The target is shikimate kinase from Bacilli.

Target sequence: MRIQIIGGSGTGKSTLGKWIGQQEGIPWIDTDHYLWKDRTFTEKRSIAERYALYRSDIEQHRHYIVSGSVFSWNPDGFADRELLVFLRLNEDMRMERLIQREQARYPDFTGSNEFLDWCRTYLTATDPAMIGTLAEHRFQMEQSVSPIIQIDAALPTDVIYRHIKSAYETLSEA

Starting binder sequence: MTKKELLKLAISLGPGAVFTFDPEDMKKEYERLKKFAKLKKRTKGKPESEYTPEEKKEKKEFYKSI

A model of the two together, with the target as the first chain:
């Protein structure tokens, strides 16, 4: 089983990835882990460094769940993927989830920050090289060598998992 | 038409086909995939540099509908 999950921030792709990894007994890899040099979220790693760390982690596994995208780092990063899952969510719901998460995480949260401002551009950003935007997600779907399913992220995590499992089993029967 | 039949259709179309799980309208999803299937048949063996302007537009619209 080699599955990638993409979707905008706030769609729950990491929660889903962790849950599937636990249920299937396979490694879960979160691409957000490679983005920042440290836990302060103040300085991004270079593209080359992100991809090198990703490749080092994933090369050792015949099975994986990856949440997030490395396509803009190197399009070959998912060449062996069997299924791409695209999580969709209504933008008002997605932004509400993100605001609530920021409130819970930061005691001094004032209702907005640079991260939320960036998240608000998900639909409107046009550069397909811009990681975590709909433009980048659509471009990698266009270039995909694997089947793609899209699923409503408003559904409960266990329902989304059952849909992914059903799709993967159907793919394996073909 | 069942969800499994639509998924099998999407798989049979090969790379780049997108299936919406639990579509609001199963007939609309089938028509979307059928339109993509016609595009893939017309463009079989043809590099994208040789697509007509209309074929390029149809491909772009498929992914915008996602």
């Amino acid at each position: 089983m080699r599955i990638q999950i993409i979707g905008g921030s706030g769609t729950g792709k990491s929660t889903l990835g962790k849950w599937i990894g636990q249920q299937e007994g396979i490694p879960w890899i979160d691409t957000d882990h490679y983005l920042w040099k440290d836990r302060t979220f103040t300085e991004k790693r270079s593209i080359a460094e992100r991809y090198a760390l990703y490749r080092s982690d994933i090369e050792q596994h015949r099975h994986y769940i990856v949440s997030g995208s490395v396509f803009s780092w190197n399009p070959d990063g998912f060449a062996d993927r069997e299924l791409l899952v695209f999580l969709r969510l209504n933008e008002d719901m997605r932004m509400e989830r993100l605001i609530q998460r920021e409130q819970a995480r930061y005691p001094d949260f004032t209702g907005s920050n640079e991260f939320l401002d960036w998240c608000r551009t998900y639909l409107t950003a046009t550069d397909p090289a811009m990681i975590g935007t709909l433009a980048e997600h659509r471009f990698q779907m266009e270039q995909s060598v694997s089947p793609i399913i899209q699923i409503d992220a408003a559904l409960p995590t266990d329902v989304i998992y059952r849909h992914i499992k059903s799709a993967y089993e159907t793919l394996s029967e073909a | 038409m069942t969800k499994k039949e639509l998924l099998k259709l999407a798989i049979s179309l090969g790379p780049g086909a997108v299936f919406t799980f639990d579509p609001e309208d199963m007939k609309k999803e089938y028509e979307r995939l059928k339109k993509f299937a016609k595009l893939k048949k017309r463009t079989k063996g043809k590099p994208e540099s040789e697509y007509t302007p209309e074929e390029k537009k149809e491909k772009k619209e498929f992914y915008k509908s996602i």

The structures and binding outcomes described here are all predictions, with no affinity measurements behind them.

With F19G and F21D in the binder, predicted binding falls sharply from that of the starting design, which serves as the parent sequence. In the parent, F19 and F21 form backbone hydrogen bonds with the target strand at I148 and Q150, while their rings rest on target I149 and H163, respectively. The mutant cannot be placed reliably on the target. Glycine favors strands poorly and aspartate brings charge to a largely nonpolar patch, so either could be responsible. Both are dropped.

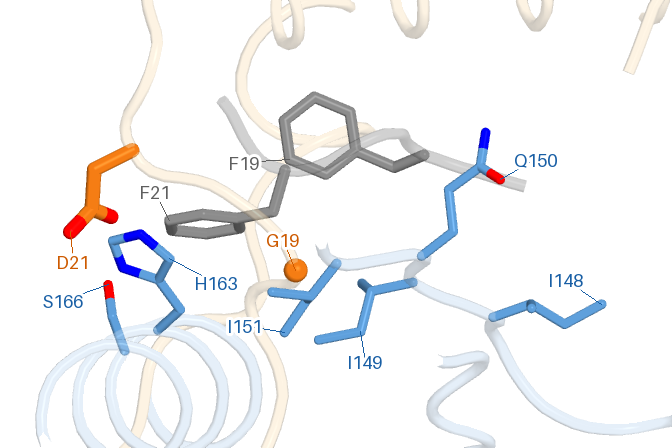
F19G and F21D laid onto the parent's pose, with old side chains in gray, new ones in orange, and target residues including I148, I149, Q150 and H163 in blue. Only one of the repeated predictions is pictured each time, with dashes for its possible hydrogen bonds; only those that persist from model to model count as bonds in the text.

K4I, I11L and Y63E together make a binder that is predicted to be poorer than the parent sequence. In the parent, K4 forms a salt bridge with target E173, I11 lies against T170 and L171, and Y63 covers M141 and E142. No dependable binding geometry emerges for the mutant. Losing the salt bridge or placing a glutamate near target E142 could each hurt, but the effects cannot be separated. None of the mutations is kept.

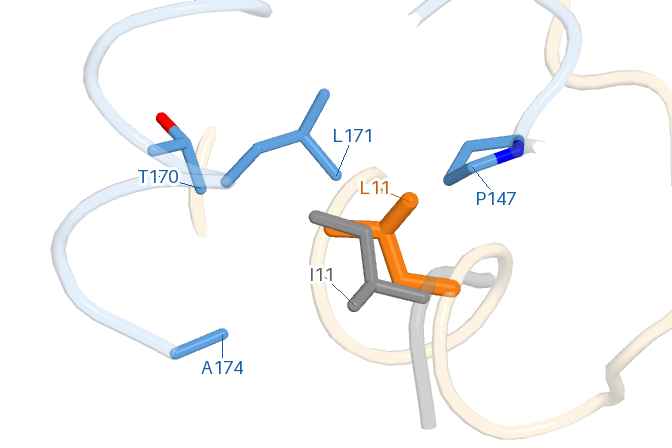
I11L beside target P147, T170, L171 and A174.

Compared with the parent sequence, the P15L mutant's modelled hold on the target is much looser. Binder P15 sits in a loop and touches target V145, and with leucine there the binder's placement becomes uncertain. Leucine is also nonpolar, so the loss may reflect proline's compact shape or its restraint on the backbone leading into the binder's strand. Proline stays.

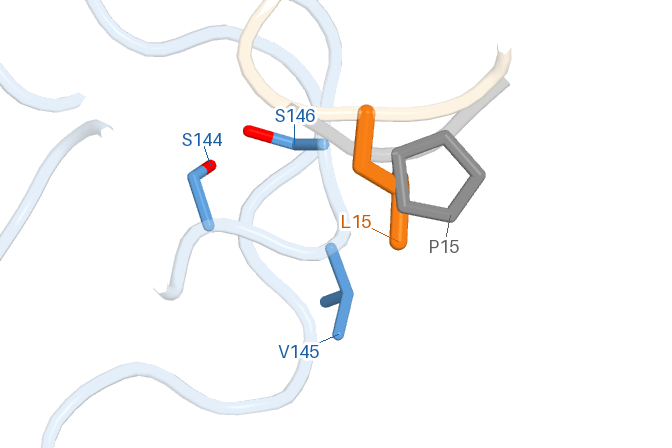
P15L next to target S144, V145 and S146.

With I11Y, D22V and Y63F in place, computed binding drops steeply. In the parent sequence, I11 meets target T170 and L171, D22 hydrogen-bonds to H163, and Y63 lies over M141 and E142. The mutant's own contacts are too uncertain to describe. Tyrosine may be too bulky at position 11, and valine cannot make aspartate's side-chain hydrogen bond, but no single cause is isolated. The parent is unchanged.

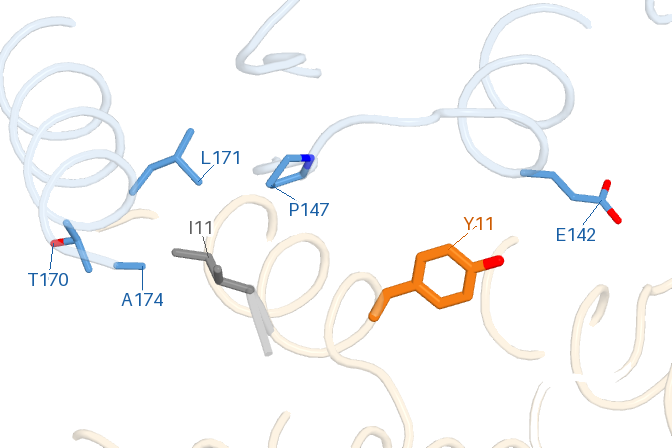
I11Y laid onto the parent's pose, with target E142, P147, T170, L171 and A174.

F21V gives a binder that is predicted to be far better than the parent sequence. V21, just past the end of the binder's strand, keeps the backbone hydrogen bond to target Q150 and the contact with H163, and it now also touches I151. A compact, branched, nonpolar side chain probably fits between the target's strand and helix more comfortably than a ring does, and valine favors an extended backbone. This mutant becomes the parent sequence.

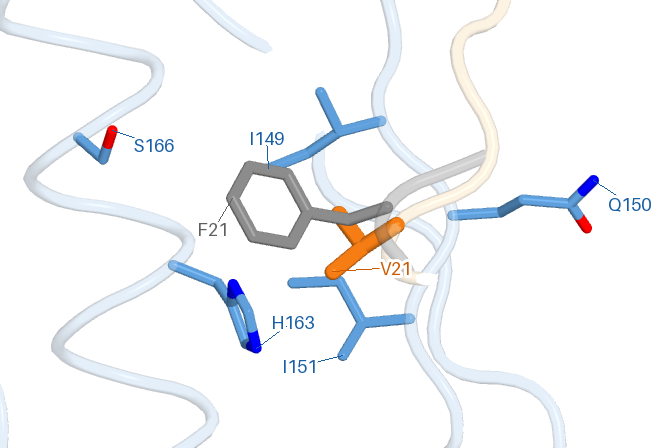
F21V among target I149, Q150, I151, H163 and S166.

Against this new parent, the mutant carrying K64N and I66V has a predicted hold that is neither firmer nor looser. N64, in the binder's third helix, retains the backbone hydrogen bond to target R138. At the C-terminus, V66 still rests on target F86 and M141 and bonds to R138 through its backbone, just as isoleucine does. The shorter side chains appear to do the same job, and neither is adopted here.

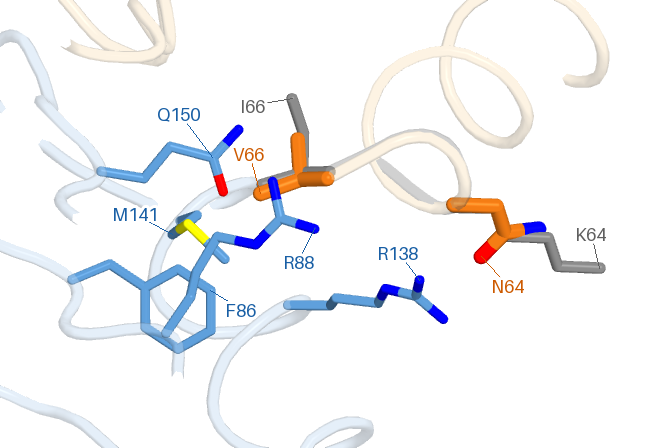
I66V and K64N with target F86, R88, R138, M141 and Q150.

With K64N alone, predicted binding stays about level. Lysine and asparagine both reach target R138 through the binder's backbone, which may explain why the exchange matters so little. Together with the previous mutant, this suggests that I66V is also roughly neutral. The parent sequence stays as it is.

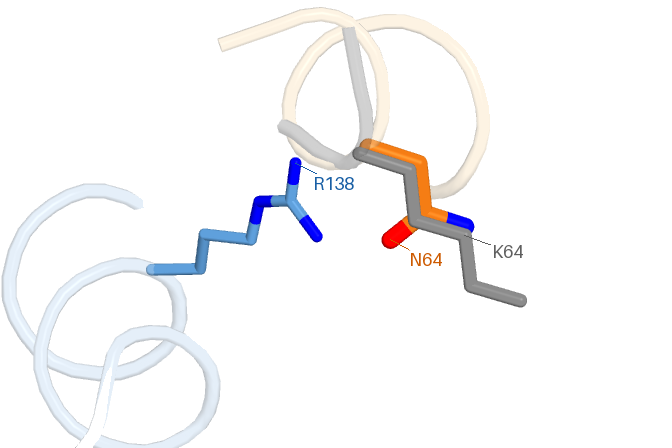
K64N beside target R138.

K59Y with I66V is expected to make a much poorer binder than the parent sequence. Binder K59 lies against target E142, whereas Y59 finds no lasting contact. V66 keeps target F86 and M141 and adds Q150, but loses its backbone bond to R138. Binder K4 and V21 gain contacts, yet I11 leaves target T170, and binder G16 and A17 lose their backbone bonds to S146 and I148. Since I66V is tolerated alongside K64N, the likelier cause is K59Y, which removes a flexible, positive side chain next to a glutamate. The mutant is set aside.

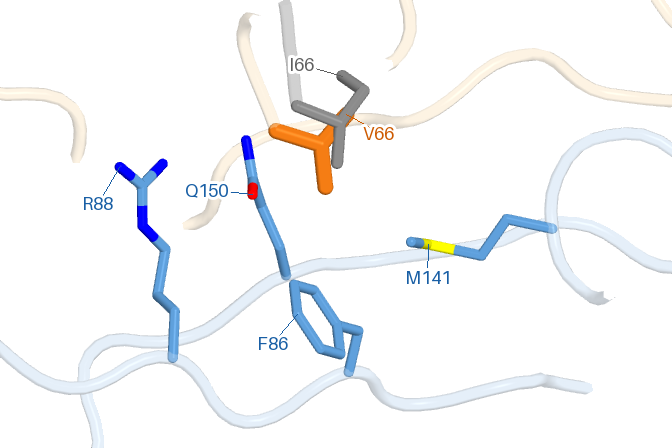
I66V with target F86, R88, M141 and Q150.

Judged against the parent sequence, the mutant with G14S, G16S and K59R has a far looser predicted grip. Binder G14 grazes target S146 and P147, while S14 has no consistent partner. S16 gives up glycine's backbone bond to target S146 and only brushes the surface. Binder A17 also loses its bond to I148, and I11 loses T170. A new hydrogen bond from R59 to the backbone of target E142 and a salt bridge from binder K8 to E173 do not make up the difference. The loop may need backbone angles that come easily only to glycine, though R59 could share the blame. All three are dropped.

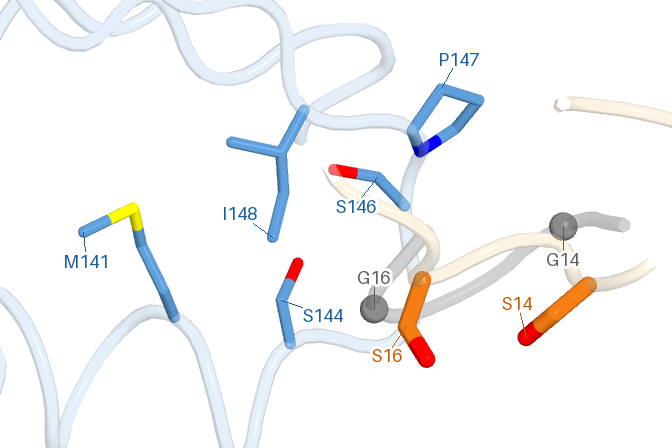
G16S and G14S near target M141, S144, S146, P147 and I148.

With D22A in place, modelled binding falls a long way. Binder D22 hydrogen-bonds to target H163, which alanine hardly reaches. The change also spreads to the other end of the strand, where binder G16 switches its backbone bond from target S146 to S144 and A17 loses its bond to I148. The cost may therefore come from disturbed backbone pairing as much as from the missing side-chain bond. Aspartate is retained.

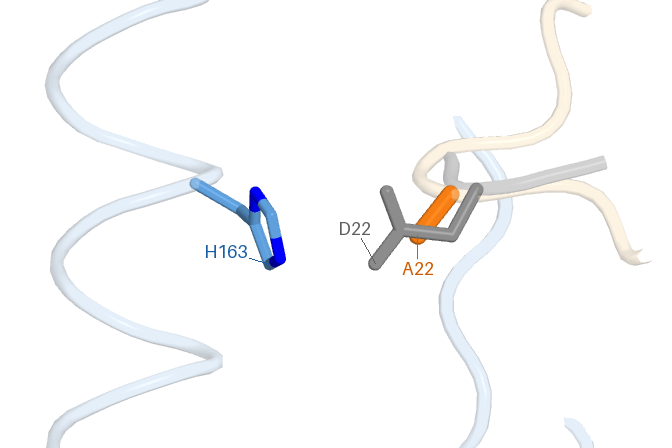
D22A beside target H163.

K27E and K64N together are predicted to give a much poorer binder than the parent sequence. Position 27, in the binder's second helix, makes no persistent target contact with either side chain. N64 engages target R138 more closely than lysine does, but binder G16 again shifts from S146 to S144 and A17 lets go of I148. K64N is neutral alone, which points to K27E. Direct contacts do not explain its effect, though the charge reversal might alter the binder's own fold. Neither mutation is kept.

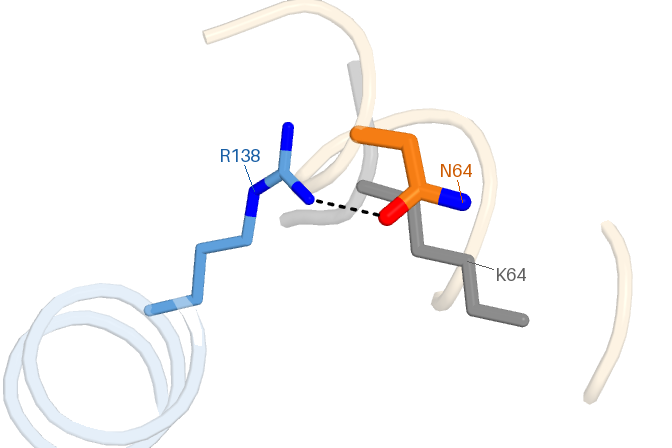
K64N and target R138.

The E61D mutant's computed hold on the target is about as firm as that of the parent sequence. Position 61 lies in the binder's third helix, and neither acid stays in contact with the target. Shortening the side chain while preserving its charge seems to matter little there, and the parent keeps E61.

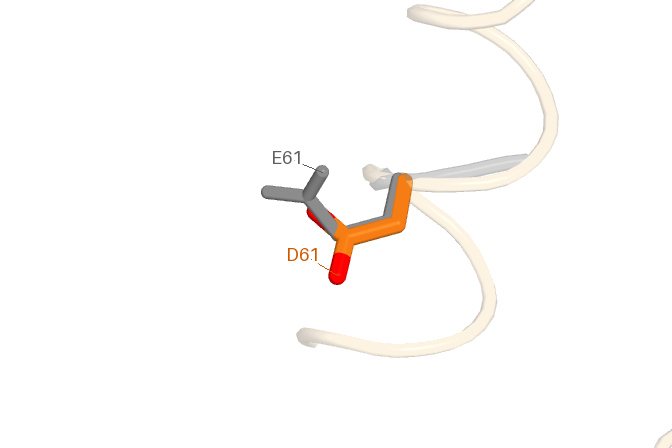
E61D, with no target residue close enough to be drawn.

With K59R and K64Y in place, predicted binding falls. R59 exchanges lysine's contact with target E142 for a hydrogen bond to that residue's backbone. Y64 leans on target R138 but no longer makes the backbone bond to it. Either exchange could be unfavorable, and because K59R is again accompanied by another mutation, its own cost remains unknown. The parent sequence stands.

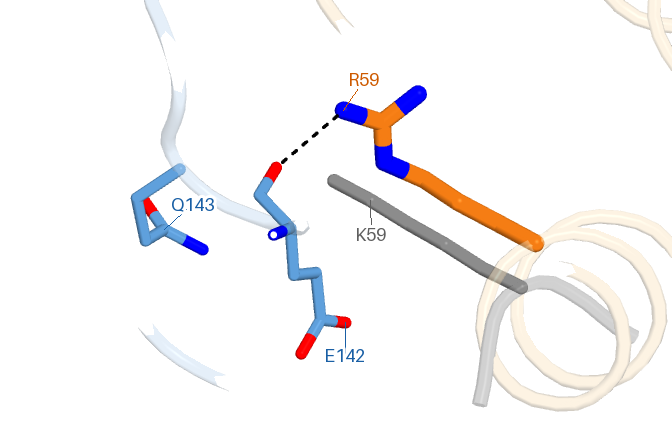
K59R next to target E142 and Q143.

L9F, K64N and I66V together yield a binder that is predicted to be better than the parent sequence. N64 and V66 preserve the backbone bonds to target R138, and V66 still meets F86 and M141. That pair is neutral on the same parent, so L9F appears to make the difference, at least in their company. Neither leucine nor phenylalanine at this position in the first helix holds a target contact, which suggests an indirect effect, perhaps through the binder's internal packing. Binder V18 gains target M141 and V21 gains I149. Meanwhile binder D22 loses its hydrogen bond to H163, so that bond is evidently not essential here. All three mutations enter the parent sequence.

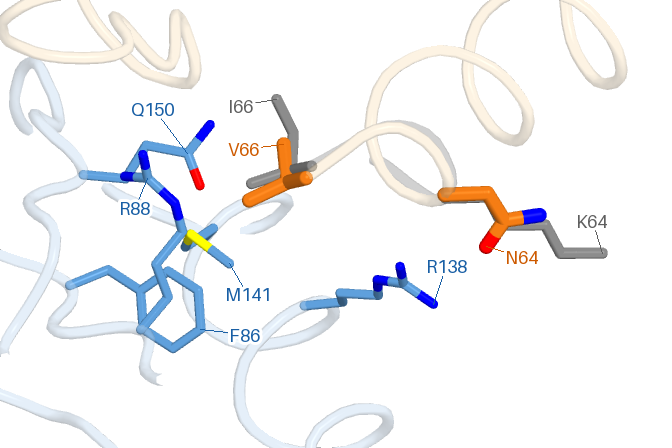
I66V and K64N near target F86, R88, R138, M141 and Q150.

Relative to the updated parent, the mutant with L7F, G16L and V21S has a much looser predicted hold. In the parent, L7 rests on target A167 and T170, G16 bonds to the backbone of S146, and V21 nestles among I149, I151 and H163. The mutant has no trustworthy bound arrangement. A ring at position 7 may crowd the target helix, leucine may strain the loop, and serine offers little nonpolar surface, but their shares are unknown. None is carried forward.

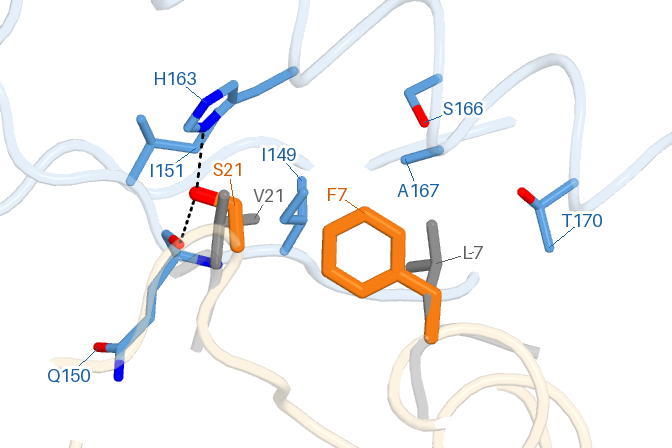
V21S and L7F with target residues including I149, I151, H163, A167 and T170.

With L7D, K8Q and A17K in place, expected binding drops heavily. In the parent sequence, L7 and K8 both lie against target T170, L7 also covers A167, and A17 pairs with the backbone of I148. Where the mutant would sit is unclear. Introducing charges at the nonpolar positions 7 and 17 is a plausible cause, because burying a charge without a partner is costly. The parent is retained.

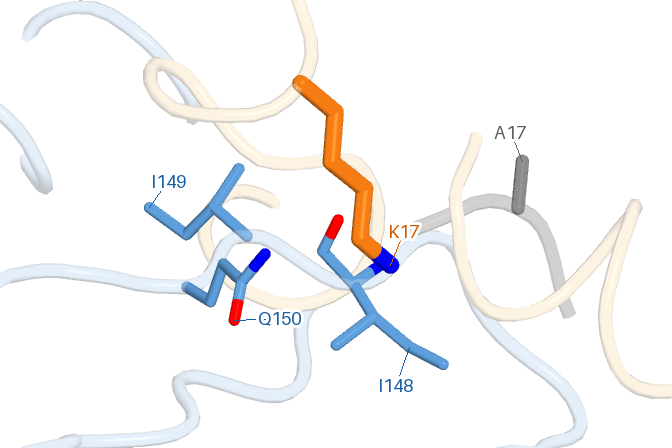
A17K laid onto the parent's pose, beside target I148, I149 and Q150.

K8F and I11M give a binder that is predicted to improve on the parent sequence. Both sit in the binder's first helix. F8 keeps lysine's contact with target T170 and extends over E173 and A174. M11 keeps isoleucine's contacts with target T170 and L171 and also reaches P147 and I149, and binder D22 regains its hydrogen bond to H163. The broad ring and the long, flexible methionine probably cover more of the target's C-terminal helix and neighboring strand, although neither mutation is tested alone. Both are kept.

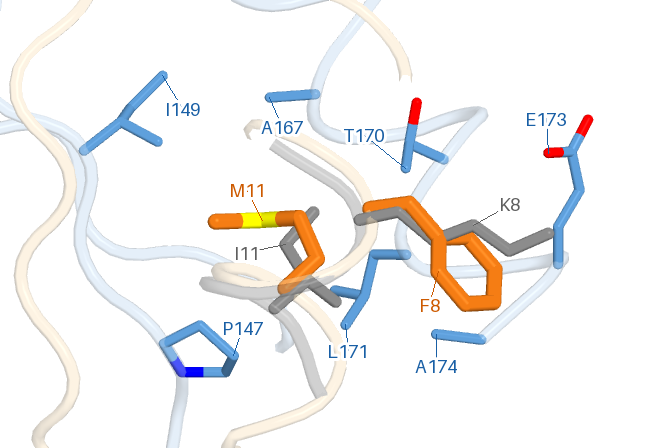
I11M and K8F with target P147, I149, A167, T170, L171, E173 and A174.

The best design overall carries K8F, L9F, I11M, F21V, K64N and I66V. It is predicted to bind far better than the starting design, and its interface is modelled with confidence.

Final binder sequence: MTKKELLFFAMSLGPGAVFTVDPEDMKKEYERLKKFAKLKKRTKGKPESEYTPEEKKEKKEFYNSV

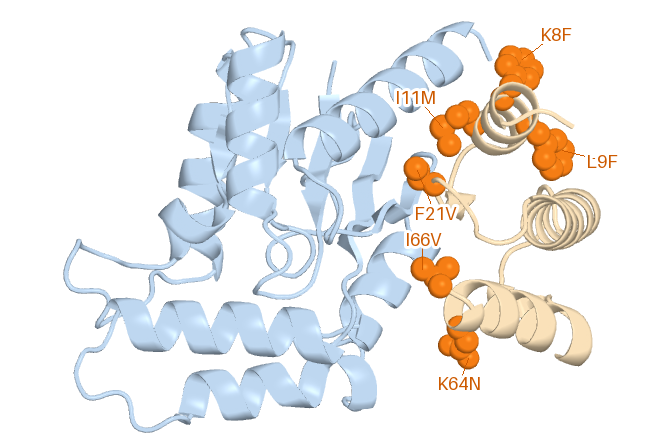
The whole final complex, with the target in pale blue, the binder in pale orange and the side chains that differ from the start as orange spheres.

For this target, the predictions favor a binder whose residues 16 to 21 pair backbone to backbone with target S146, I148 and Q150. Loss of the bonds from binder G16 to S146 and from A17 to I148 recurs in mutants with much weaker predicted binding. Single mutations support proline at binder position 15, compact nonpolar valine at 21 and aspartate at 22. Between them, binder V18 and F19 supply nonpolar contacts and T20 hydrogen-bonds to target Q150.

On one side of this strand, the predictions favor nonpolar L7, F8 and M11 against the target helix around T170, with F9 apparently helping indirectly. On the other, they favor lysine at binder position 59, which forms a salt bridge with target E142 in the final design, along with Y63 over M141 and E142 and backbone bonds to R138. Binder position 64 accepts lysine or asparagine, and 66 accepts isoleucine or valine against target F86 and M141.

The clearest changes to avoid are P15L and D22A, followed by K59Y and K27E. On evidence from combined mutations only, the predictions also disfavor replacing the loop glycines, removing the F19 ring, or putting polar or charged side chains at binder positions 7, 17 and 21.